The target is an ArsR family transcriptional regulator from Pseudomonadota.

Target sequence: MTKAAFSKLTDDVQELAASAQSAARLLKLLASEQRLLILCRLIDGEASVGDLAIHVGLAQSATSQHLAKMRAEGLVATRREAQTIFYRLADPAAVRVLETLCEVYRGKTLTR

Starting antibody Fv, numbered sequentially along its heavy (H:) and light (L:) chains: VH: QVQLQQSGPRLVRPSQTLSLTCAISGDSESSSNFRWSWIRQSPSRGLEWLGRTSFNENQENDYAVSVKSRITVNPDTSRNQFTLQLNSVTPEDTALYYCARRRYARIYFGIWGQGTLVTVSS VL: QSALTQPASVSGSPGQSITISCTGTSSDVDRIPFVSWYQQHPDKAPKVLLYEATIRPSGVSSRFSGSKSGNTASLTISGLQAEDQADYHCSSQGEGRSWVFGGGTKLTVL

Backbone model:
Amino acid sequence: MTKAAFSKLTDDVQELAASAQSAARLLKLLASEQRLLILCRLIDGEASVGDLAIHVGLAQSATSQHLAKMRAEGLVATRREAQTIFYRLADPAAVRVLETLCEVYRGKTLTR
Amino acid sequence: QVQLQQSGPRLVRPSQTLSLTCAISGDSESSSNFRWSWIRQSPSRGLEWLGRTSFNENQENDYAVSVKSRITVNPDTSRNQFTLQLNSVTPEDTALYYCARRRYARIYFGIWGQGTLVTVSS
Amino acid sequence: QSALTQPASVSGSPGQSITISCTGTSSDVDRIPFVSWYQQHPDKAPKVLLYEATIRPSGVSSRFSGSKSGNTASLTISGLQAEDQADYHCSSQGEGRSWVFGGGTKLTVL
Repeated sequence: MTKAAFSKLTDDVQELAASAQSAARLLKLLASEQRLLILCRLIDGEASVGDLAIHVGLAQSATSQHLAKMRAEGLVATRREAQTIFYRLADPAAVRVLETLCEVYRGKTLTR
Repeated sequence: QVQLQQSGPRLVRPSQTLSLTCAISGDSESSSNFRWSWIRQSPSRGLEWLGRTSFNENQENDYAVSVKSRITVNPDTSRNQFTLQLNSVTPEDTALYYCARRRYARIYFGIWGQGTLVTVSS
Repeated sequence: QSALTQPASVSGSPGQSITISCTGTSSDVDRIPFVSWYQQHPDKAPKVLLYEATIRPSGVSSRFSGSKSGNTASLTISGLQAEDQADYHCSSQGEGRSWVFGGGTKLTVL
């Protein structure tokens, strides 16, 4: 194995490890029925906390905690309009994972 | 292969209702995975999204604020089609009208109808 | 107010590369990764070229590529050909459950 080929292999391993860490963080965020339902609603467009709380059947405070966790990890972003905060998707990788889950489970859980 | 075929009158008088139909053929996938939109195009406004429906019985439609008071989009599962009704039209509603499909988790319009030029005039 | 701004026209010669920009407002940065691009020839419906700013659907030529930076998405057409002469539109989700389109760009191949 040449020195150049060894260096490329080492770089590929480091990229795989970093990718695996990012993938695991995303999957941990998605391991919640309530967060999956929130994200599925956001695929169709932005929504306020109140609307999302109604959609998933949670109190607004609990819904806000889920949204804050996802925002901290970059899955969602916010827009302010007057006194209302709207949430929207910010991570295309989350959308691709949700699409795959919809295909596997035929969308029953993810397309409320 | 999915195809969208549009039909409807091409001339409508002011104050009347513009009605168009989009028939869906060649689809073997679940209708719950799709979102069906009406989009129009004019020289002055370009492409303008008007509204969306789905064949999910419990899904609410969504409409553009600019037409929300005048628009209805109706799905018809039995005929595999959906319709546009735009009430109280004016000459500013003259446009080329398209229907379009999006897969739920694909955030783009992948399939479009052929377009229908609707003229609103006396 | 959600709006996507495109140049009204661009031109290029066969074989050149050209770039068309799609710029949102400062509040649109998080929508830019979801921009889609459409090509529209005269008297034809739009046809998707790119989605998620950079992804080509199956069947779209590799001469079409996309990029994003800040509040701007860009479409690049390399190796311009006469049949590339068309209108180009960008789009993203707007406020609420709405959709917005850019004003469109007319590409002339000289």

All structures and binding effects here come from computed models of the complex, not from measurements.

The first mutant combines H:Arg106 to Ala with L:Arg97 to Tyr. In the parent, the best design so far, H:Arg106 forms a salt bridge with target Glu99, and L:Arg97 lies against the like-charged target Arg41. Predicted binding is greatly reduced. The tyrosine hydrogen-bonds to Arg41, but the alanine holds no steady contact, so the lost salt bridge may outweigh the gain.

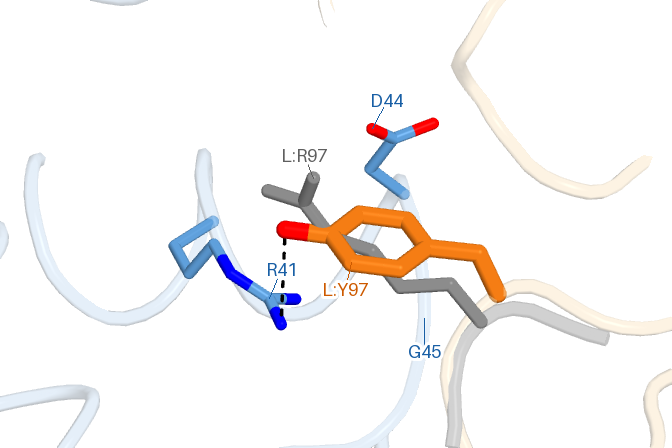
L:Arg97 to Tyr beside target Arg41, Asp44 and Gly45, with the old side chain gray, the new one orange and the target's residues blue. Dashes in these pictures mark polar contacts in a single prediction; the text follows the consensus of the predictions, so the two can differ.

L:Ile55 to Leu reshapes a CDR-L2 side chain that rests on target Arg96. Predicted binding is essentially unchanged, and the parent stays. Leucine makes the same contact, suggesting that either branching pattern fits.

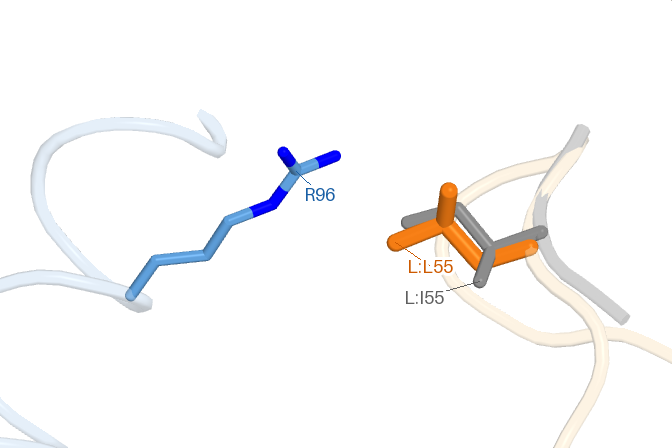
L:Ile55 to Leu beside target Arg96.

H:Arg52 to Lys and H:Arg102 to Gln alter two partners of target Asp44, which engage its backbone and its charge, respectively. The pair sharply reduces predicted binding. Neither new residue keeps a steady contact, the pose shifts, and H:Tyr104 loses part of its hold. Removing a positive charge beside Asp44 is a plausible cause.

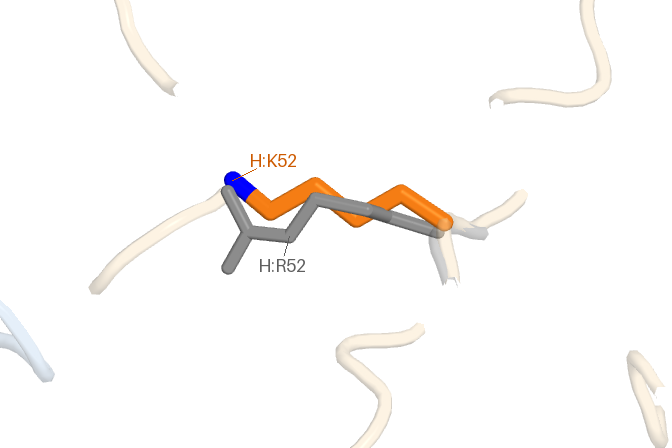
H:Arg52 to Lys, with the old binder laid onto the new pose.

H:Tyr104 to Glu replaces a CDR-H3 ring that touches target Cys40, Ile43, Asp44, Cys102 and Thr111 and hydrogen-bonds to the backbone of Cys40 and Leu110. Predicted binding is greatly reduced. Glutamate pairs with target Arg106, but that probably cannot make up for the lost packing and a negative charge next to Asp44.

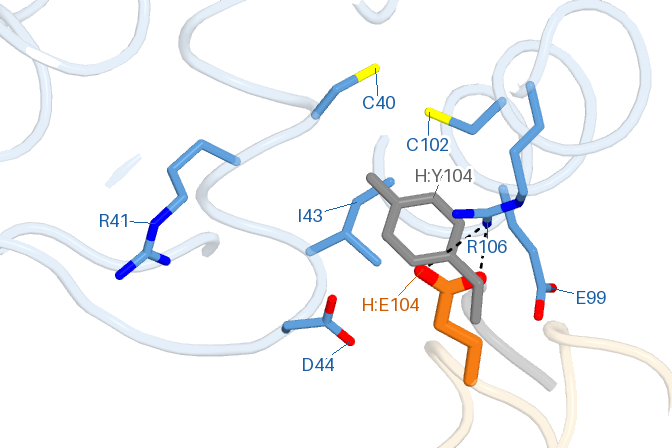
H:Tyr104 to Glu among target residues including Cys40, Ile43, Asp44 and Arg106.

H:Asn56 to Ser comes with L:Gly96 to Pro. The asparagine has no steady target contact, while the glycine's backbone hydrogen-bonds to target Glu46. Predicted binding is strongly reduced, and the antibody cannot be placed reliably. Proline lacks an amide hydrogen and restricts the backbone, which could break those bonds, though neither substitution is tested alone.

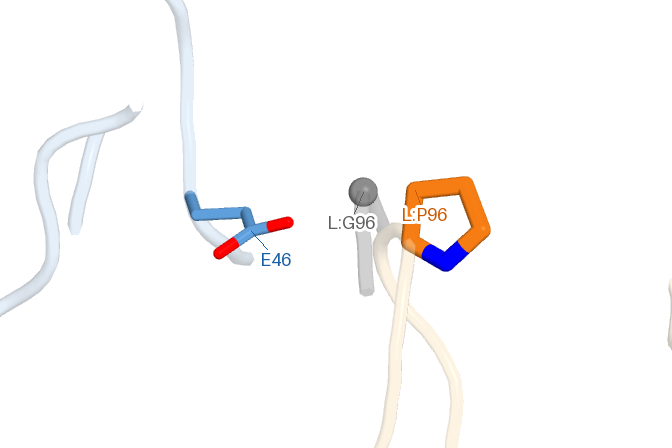
L:Gly96 to Pro beside target Glu46.

L:Arg97 to Asp reverses the charge lying against target Arg41. The result is reduced predicted binding, even though aspartate forms a salt bridge with Arg41. The contacts do not readily explain this; pairing opposite charges is no guarantee of a gain.

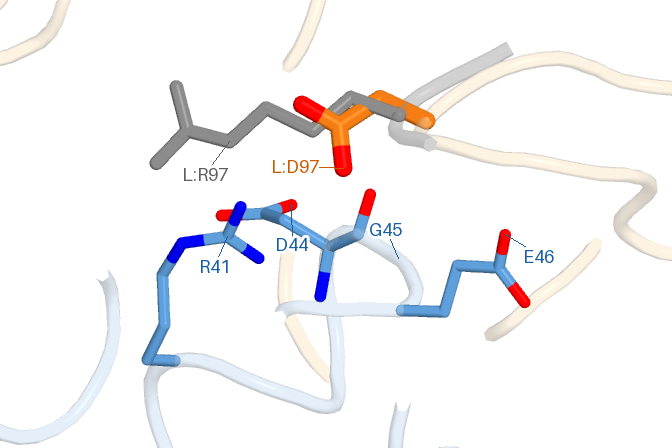
L:Arg97 to Asp near target Arg41, Asp44, Gly45 and Glu46.

The next mutant joins L:Arg97 to Asp with H:Tyr104 to Phe, removing the hydroxyl from the ring that bonds to the target backbone at Cys40 and Leu110. Predicted binding is greatly reduced. Aspartate again pairs with target Arg41, and phenylalanine keeps most of the packing but neither hydrogen bond. Since the loss exceeds that with aspartate alone, the hydroxyl appears to matter.

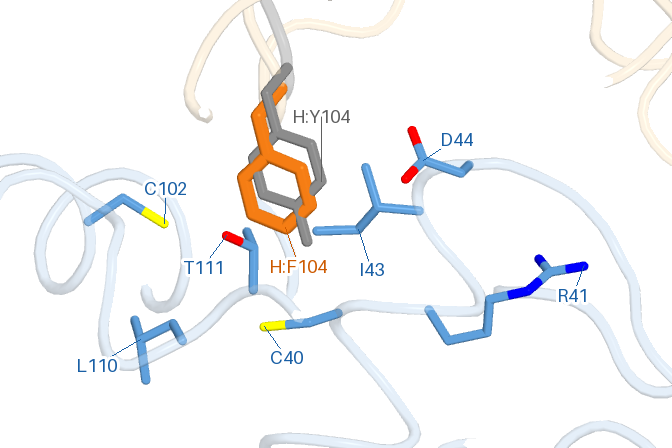
H:Tyr104 to Phe among target residues including Cys40, Ile43, Cys102 and Leu110.

H:Tyr104 to Phe is then paired with L:Arg31 to Tyr, whose arginine bridges to target Glu46 and sits near target Arg79 and Arg88. Again, predicted binding is much reduced. L:Tyr31 touches Arg88 but loses the salt bridge, while H:Phe104 meets target Ile43, Glu99 and Cys102 without backbone bonds. Both polar losses may contribute.

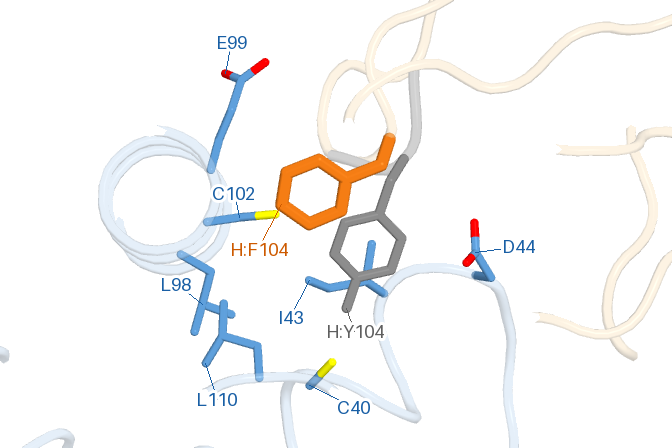
H:Tyr104 to Phe among target residues including Ile43, Glu99 and Cys102.

H:Arg35 to Lys and H:Arg52 to Lys change residues that contact the side chain and backbone of target Asp44, respectively. This leaves predicted binding about unchanged, and the parent is kept. H:Lys35 preserves the salt bridge, while H:Lys52 only grazes Asp44. The backbone bond thus seems dispensable, which points toward H:Arg102 in the earlier mutant that shared H:Lys52.

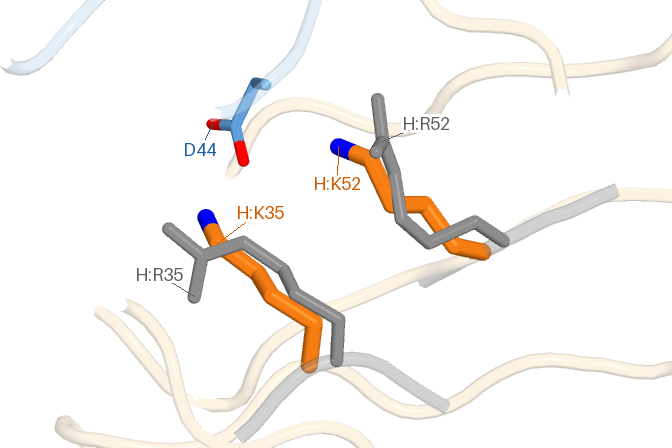
H:Arg35 to Lys and H:Arg52 to Lys around target Asp44.

H:Tyr104 to Pro and L:Phe34 to Tyr alter two aromatic contacts, the first around target Cys40 and Ile43, the second across target Leu89 through Pro92 and Val95. Predicted binding is greatly reduced, with no dependable pose to inspect. Losing the H:Tyr104 ring could suffice, so the effect of L:Tyr34 remains unknown.

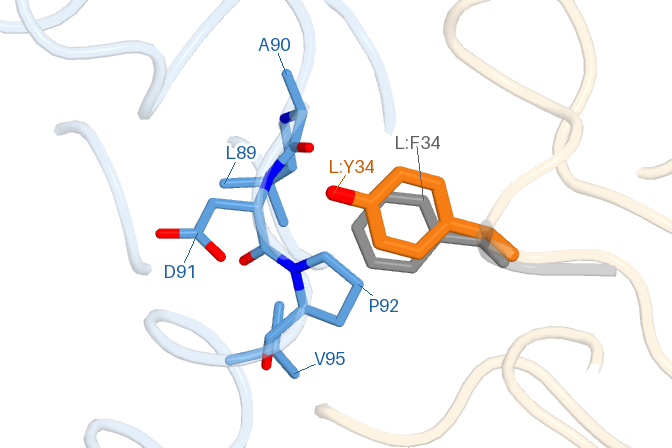
L:Phe34 to Tyr, laid onto the parent's pose, beside target Leu89 through Pro92 and Val95.

H:Arg102 to Glu reverses a charge paired with target Asp44, while H:Tyr104 to Phe again removes the backbone-bonding hydroxyl. Together they reduce predicted binding. The glutamate finds no steady partner, the pose shifts, and phenylalanine settles on target Ile43, Val95, Leu98 and Glu99 as H:Arg106 loses Glu99. The broken salt bridges probably hurt, but it is unclear why the loss is milder than in the other phenylalanine mutants.

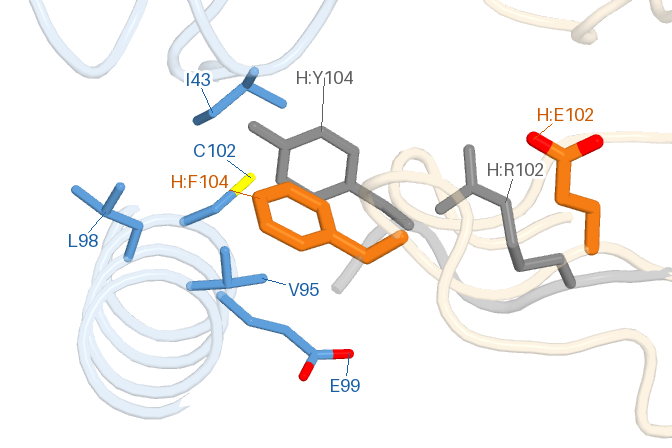
H:Tyr104 to Phe and H:Arg102 to Glu, with the old binder laid onto the new pose, near target Ile43, Val95, Leu98, Glu99 and Cys102.

H:Arg52 to Glu accompanies L:Glu52 to Trp. The arginine bonds to the backbone of target Asp44, and the light-chain glutamate pairs with target Arg96. Predicted binding is severely reduced, and no trustworthy pose emerges. An acid near Asp44 and a bulky ring in place of a salt bridge could each be responsible.

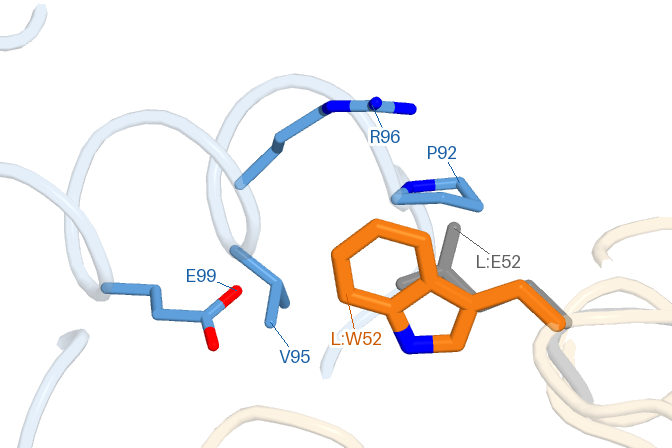
L:Glu52 to Trp near target Pro92, Val95, Arg96 and Glu99.

In CDR-L1, L:Ile32 to Met is made with L:Pro33 to Asn. The isoleucine has no lasting target contact, and the proline rests on target Pro92. Predicted binding is improved, and this mutant becomes the parent. L:Asn33 still touches Pro92 and adds a hydrogen bond to the backbone of target Ala90, while L:Asp28 gains a salt bridge with target Arg88. These bonds may explain the gain, although L:Met32, still without a steady contact, could help shape the loop.

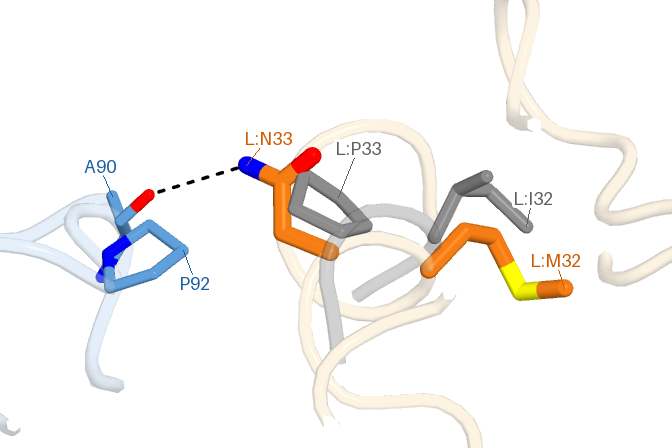
L:Pro33 to Asn and L:Ile32 to Met near target Ala90 and Pro92.

H:Arg52 to His and L:Gly94 to Asn change residues that, in the new parent, only brush target Asp44 and Glu46, respectively. Predicted binding is greatly reduced. Neither replacement makes steady contact, H:Glu60 comes close to the like-charged Asp44, and the L:Asp28 salt bridge disappears. The cause may be indirect, through local charge balance or loop shape.

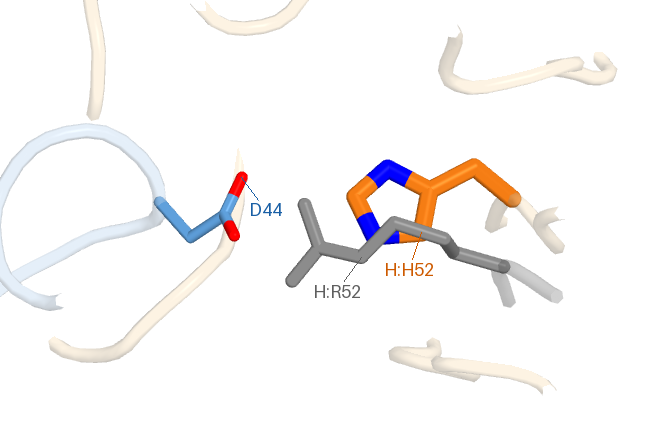
H:Arg52 to His near target Asp44.

H:Ala105 to Pro alters a CDR-H3 residue that lies against target Glu99. The substitution improves predicted binding and is carried forward. Proline keeps that contact and also reaches target Ile43 and Cys102, although H:Ile107 lets go of Ile43. Its ring probably fills this nonpolar patch better and may stiffen the loop.

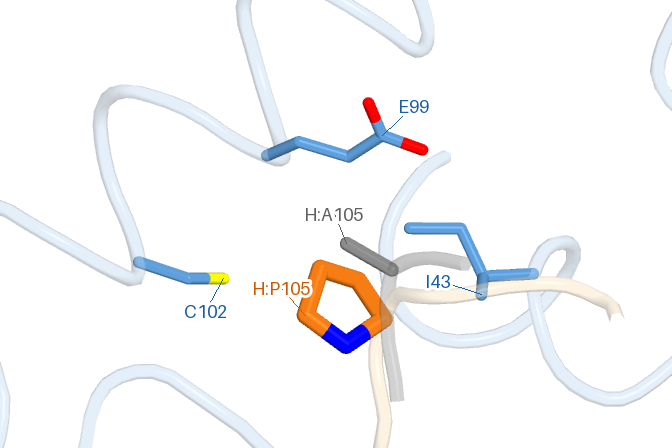
H:Ala105 to Pro beside target Ile43, Glu99 and Cys102.

L:Ile55 to Val shortens the side chain resting on target Arg96. With predicted binding effectively unchanged, the parent is retained. Valine scarcely reaches Arg96, so this contact seems to contribute little.

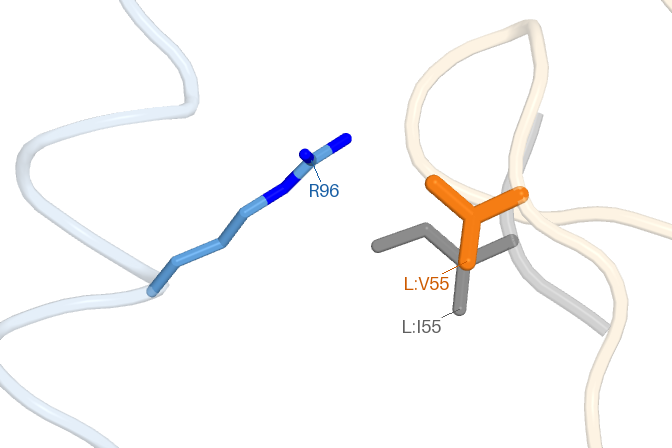
L:Ile55 to Val beside target Arg96.

L:Glu52 to Lys and L:Gln93 to Ile replace a salt-bridge partner of target Arg96 and a hydrogen-bond partner of the target Ile43 backbone. Predicted binding is reduced. Lysine pairs with target Glu99 and touches Val95, but isoleucine has no steady contact and L:Ile55 leaves Arg96. The new bridge apparently fails to repay those losses.

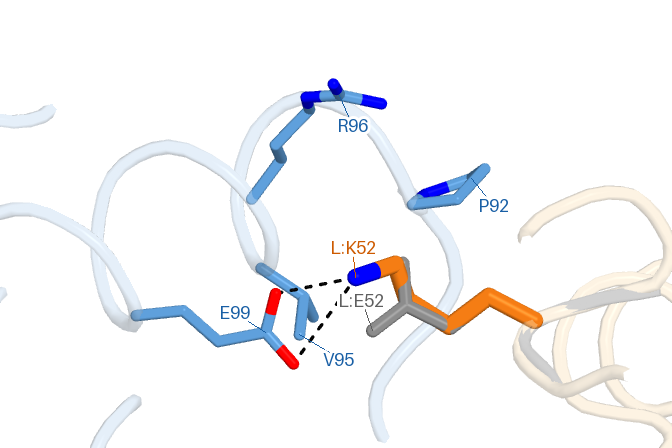
L:Glu52 to Lys near target Pro92, Val95, Arg96 and Glu99.

The best design carries L:Ile32 to Met, L:Pro33 to Asn and H:Ala105 to Pro. Its predicted binding is greatly improved over the start, and its interface is modelled with confidence.

Final sequence: VH: QVQLQQSGPRLVRPSQTLSLTCAISGDSESSSNFRWSWIRQSPSRGLEWLGRTSFNENQENDYAVSVKSRITVNPDTSRNQFTLQLNSVTPEDTALYYCARRRYPRIYFGIWGQGTLVTVSS VL: QSALTQPASVSGSPGQSITISCTGTSSDVDRMNFVSWYQQHPDKAPKVLLYEATIRPSGVSSRFSGSKSGNTASLTISGLQAEDQADYHCSSQGEGRSWVFGGGTKLTVL

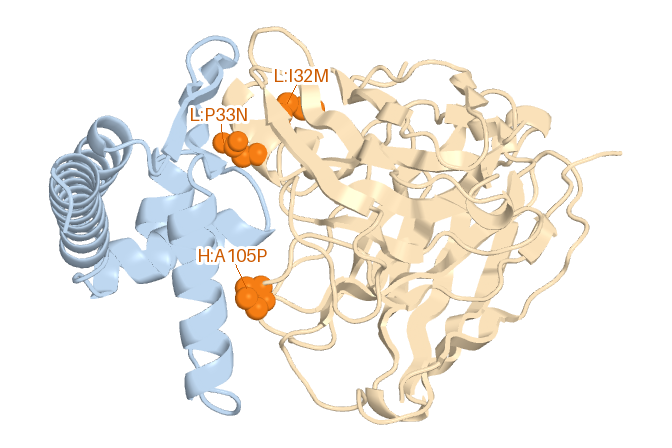
The final complex, with the target pale blue, the binder pale orange and the side chains that differ from the start as orange spheres.

Against this target, the predictions favor tyrosine at H:104, with both ring and hydroxyl, and proline at H:105 to cover the patch formed by target Cys40, Ile43 and Cys102. They favor positive residues at H:35 and H:102 for target Asp44, with another nearby at H:52; lysine is tolerated at H:35 and H:52 together. H:Arg106 and L:Glu52 supply opposite charges for target Glu99 and Arg96. Elsewhere on the light chain, the preferred model has L:Asn33 bonding to the target Ala90 backbone, L:Phe34 covering the surface around it, L:Gln93 and L:Gly96 bonding to target Ile43 and Glu46, and L:Glu95 pairing with target Arg79. Isoleucine, leucine and valine all serve at L:55.

The predictions disfavor an acid at H:104 or L:97, even when it makes a new salt bridge. Less certainly, because the evidence comes from paired substitutions, they also disfavor proline at L:96, removing positive charge around target Asp44, and giving up the salt bridges to target Arg96 and Glu99.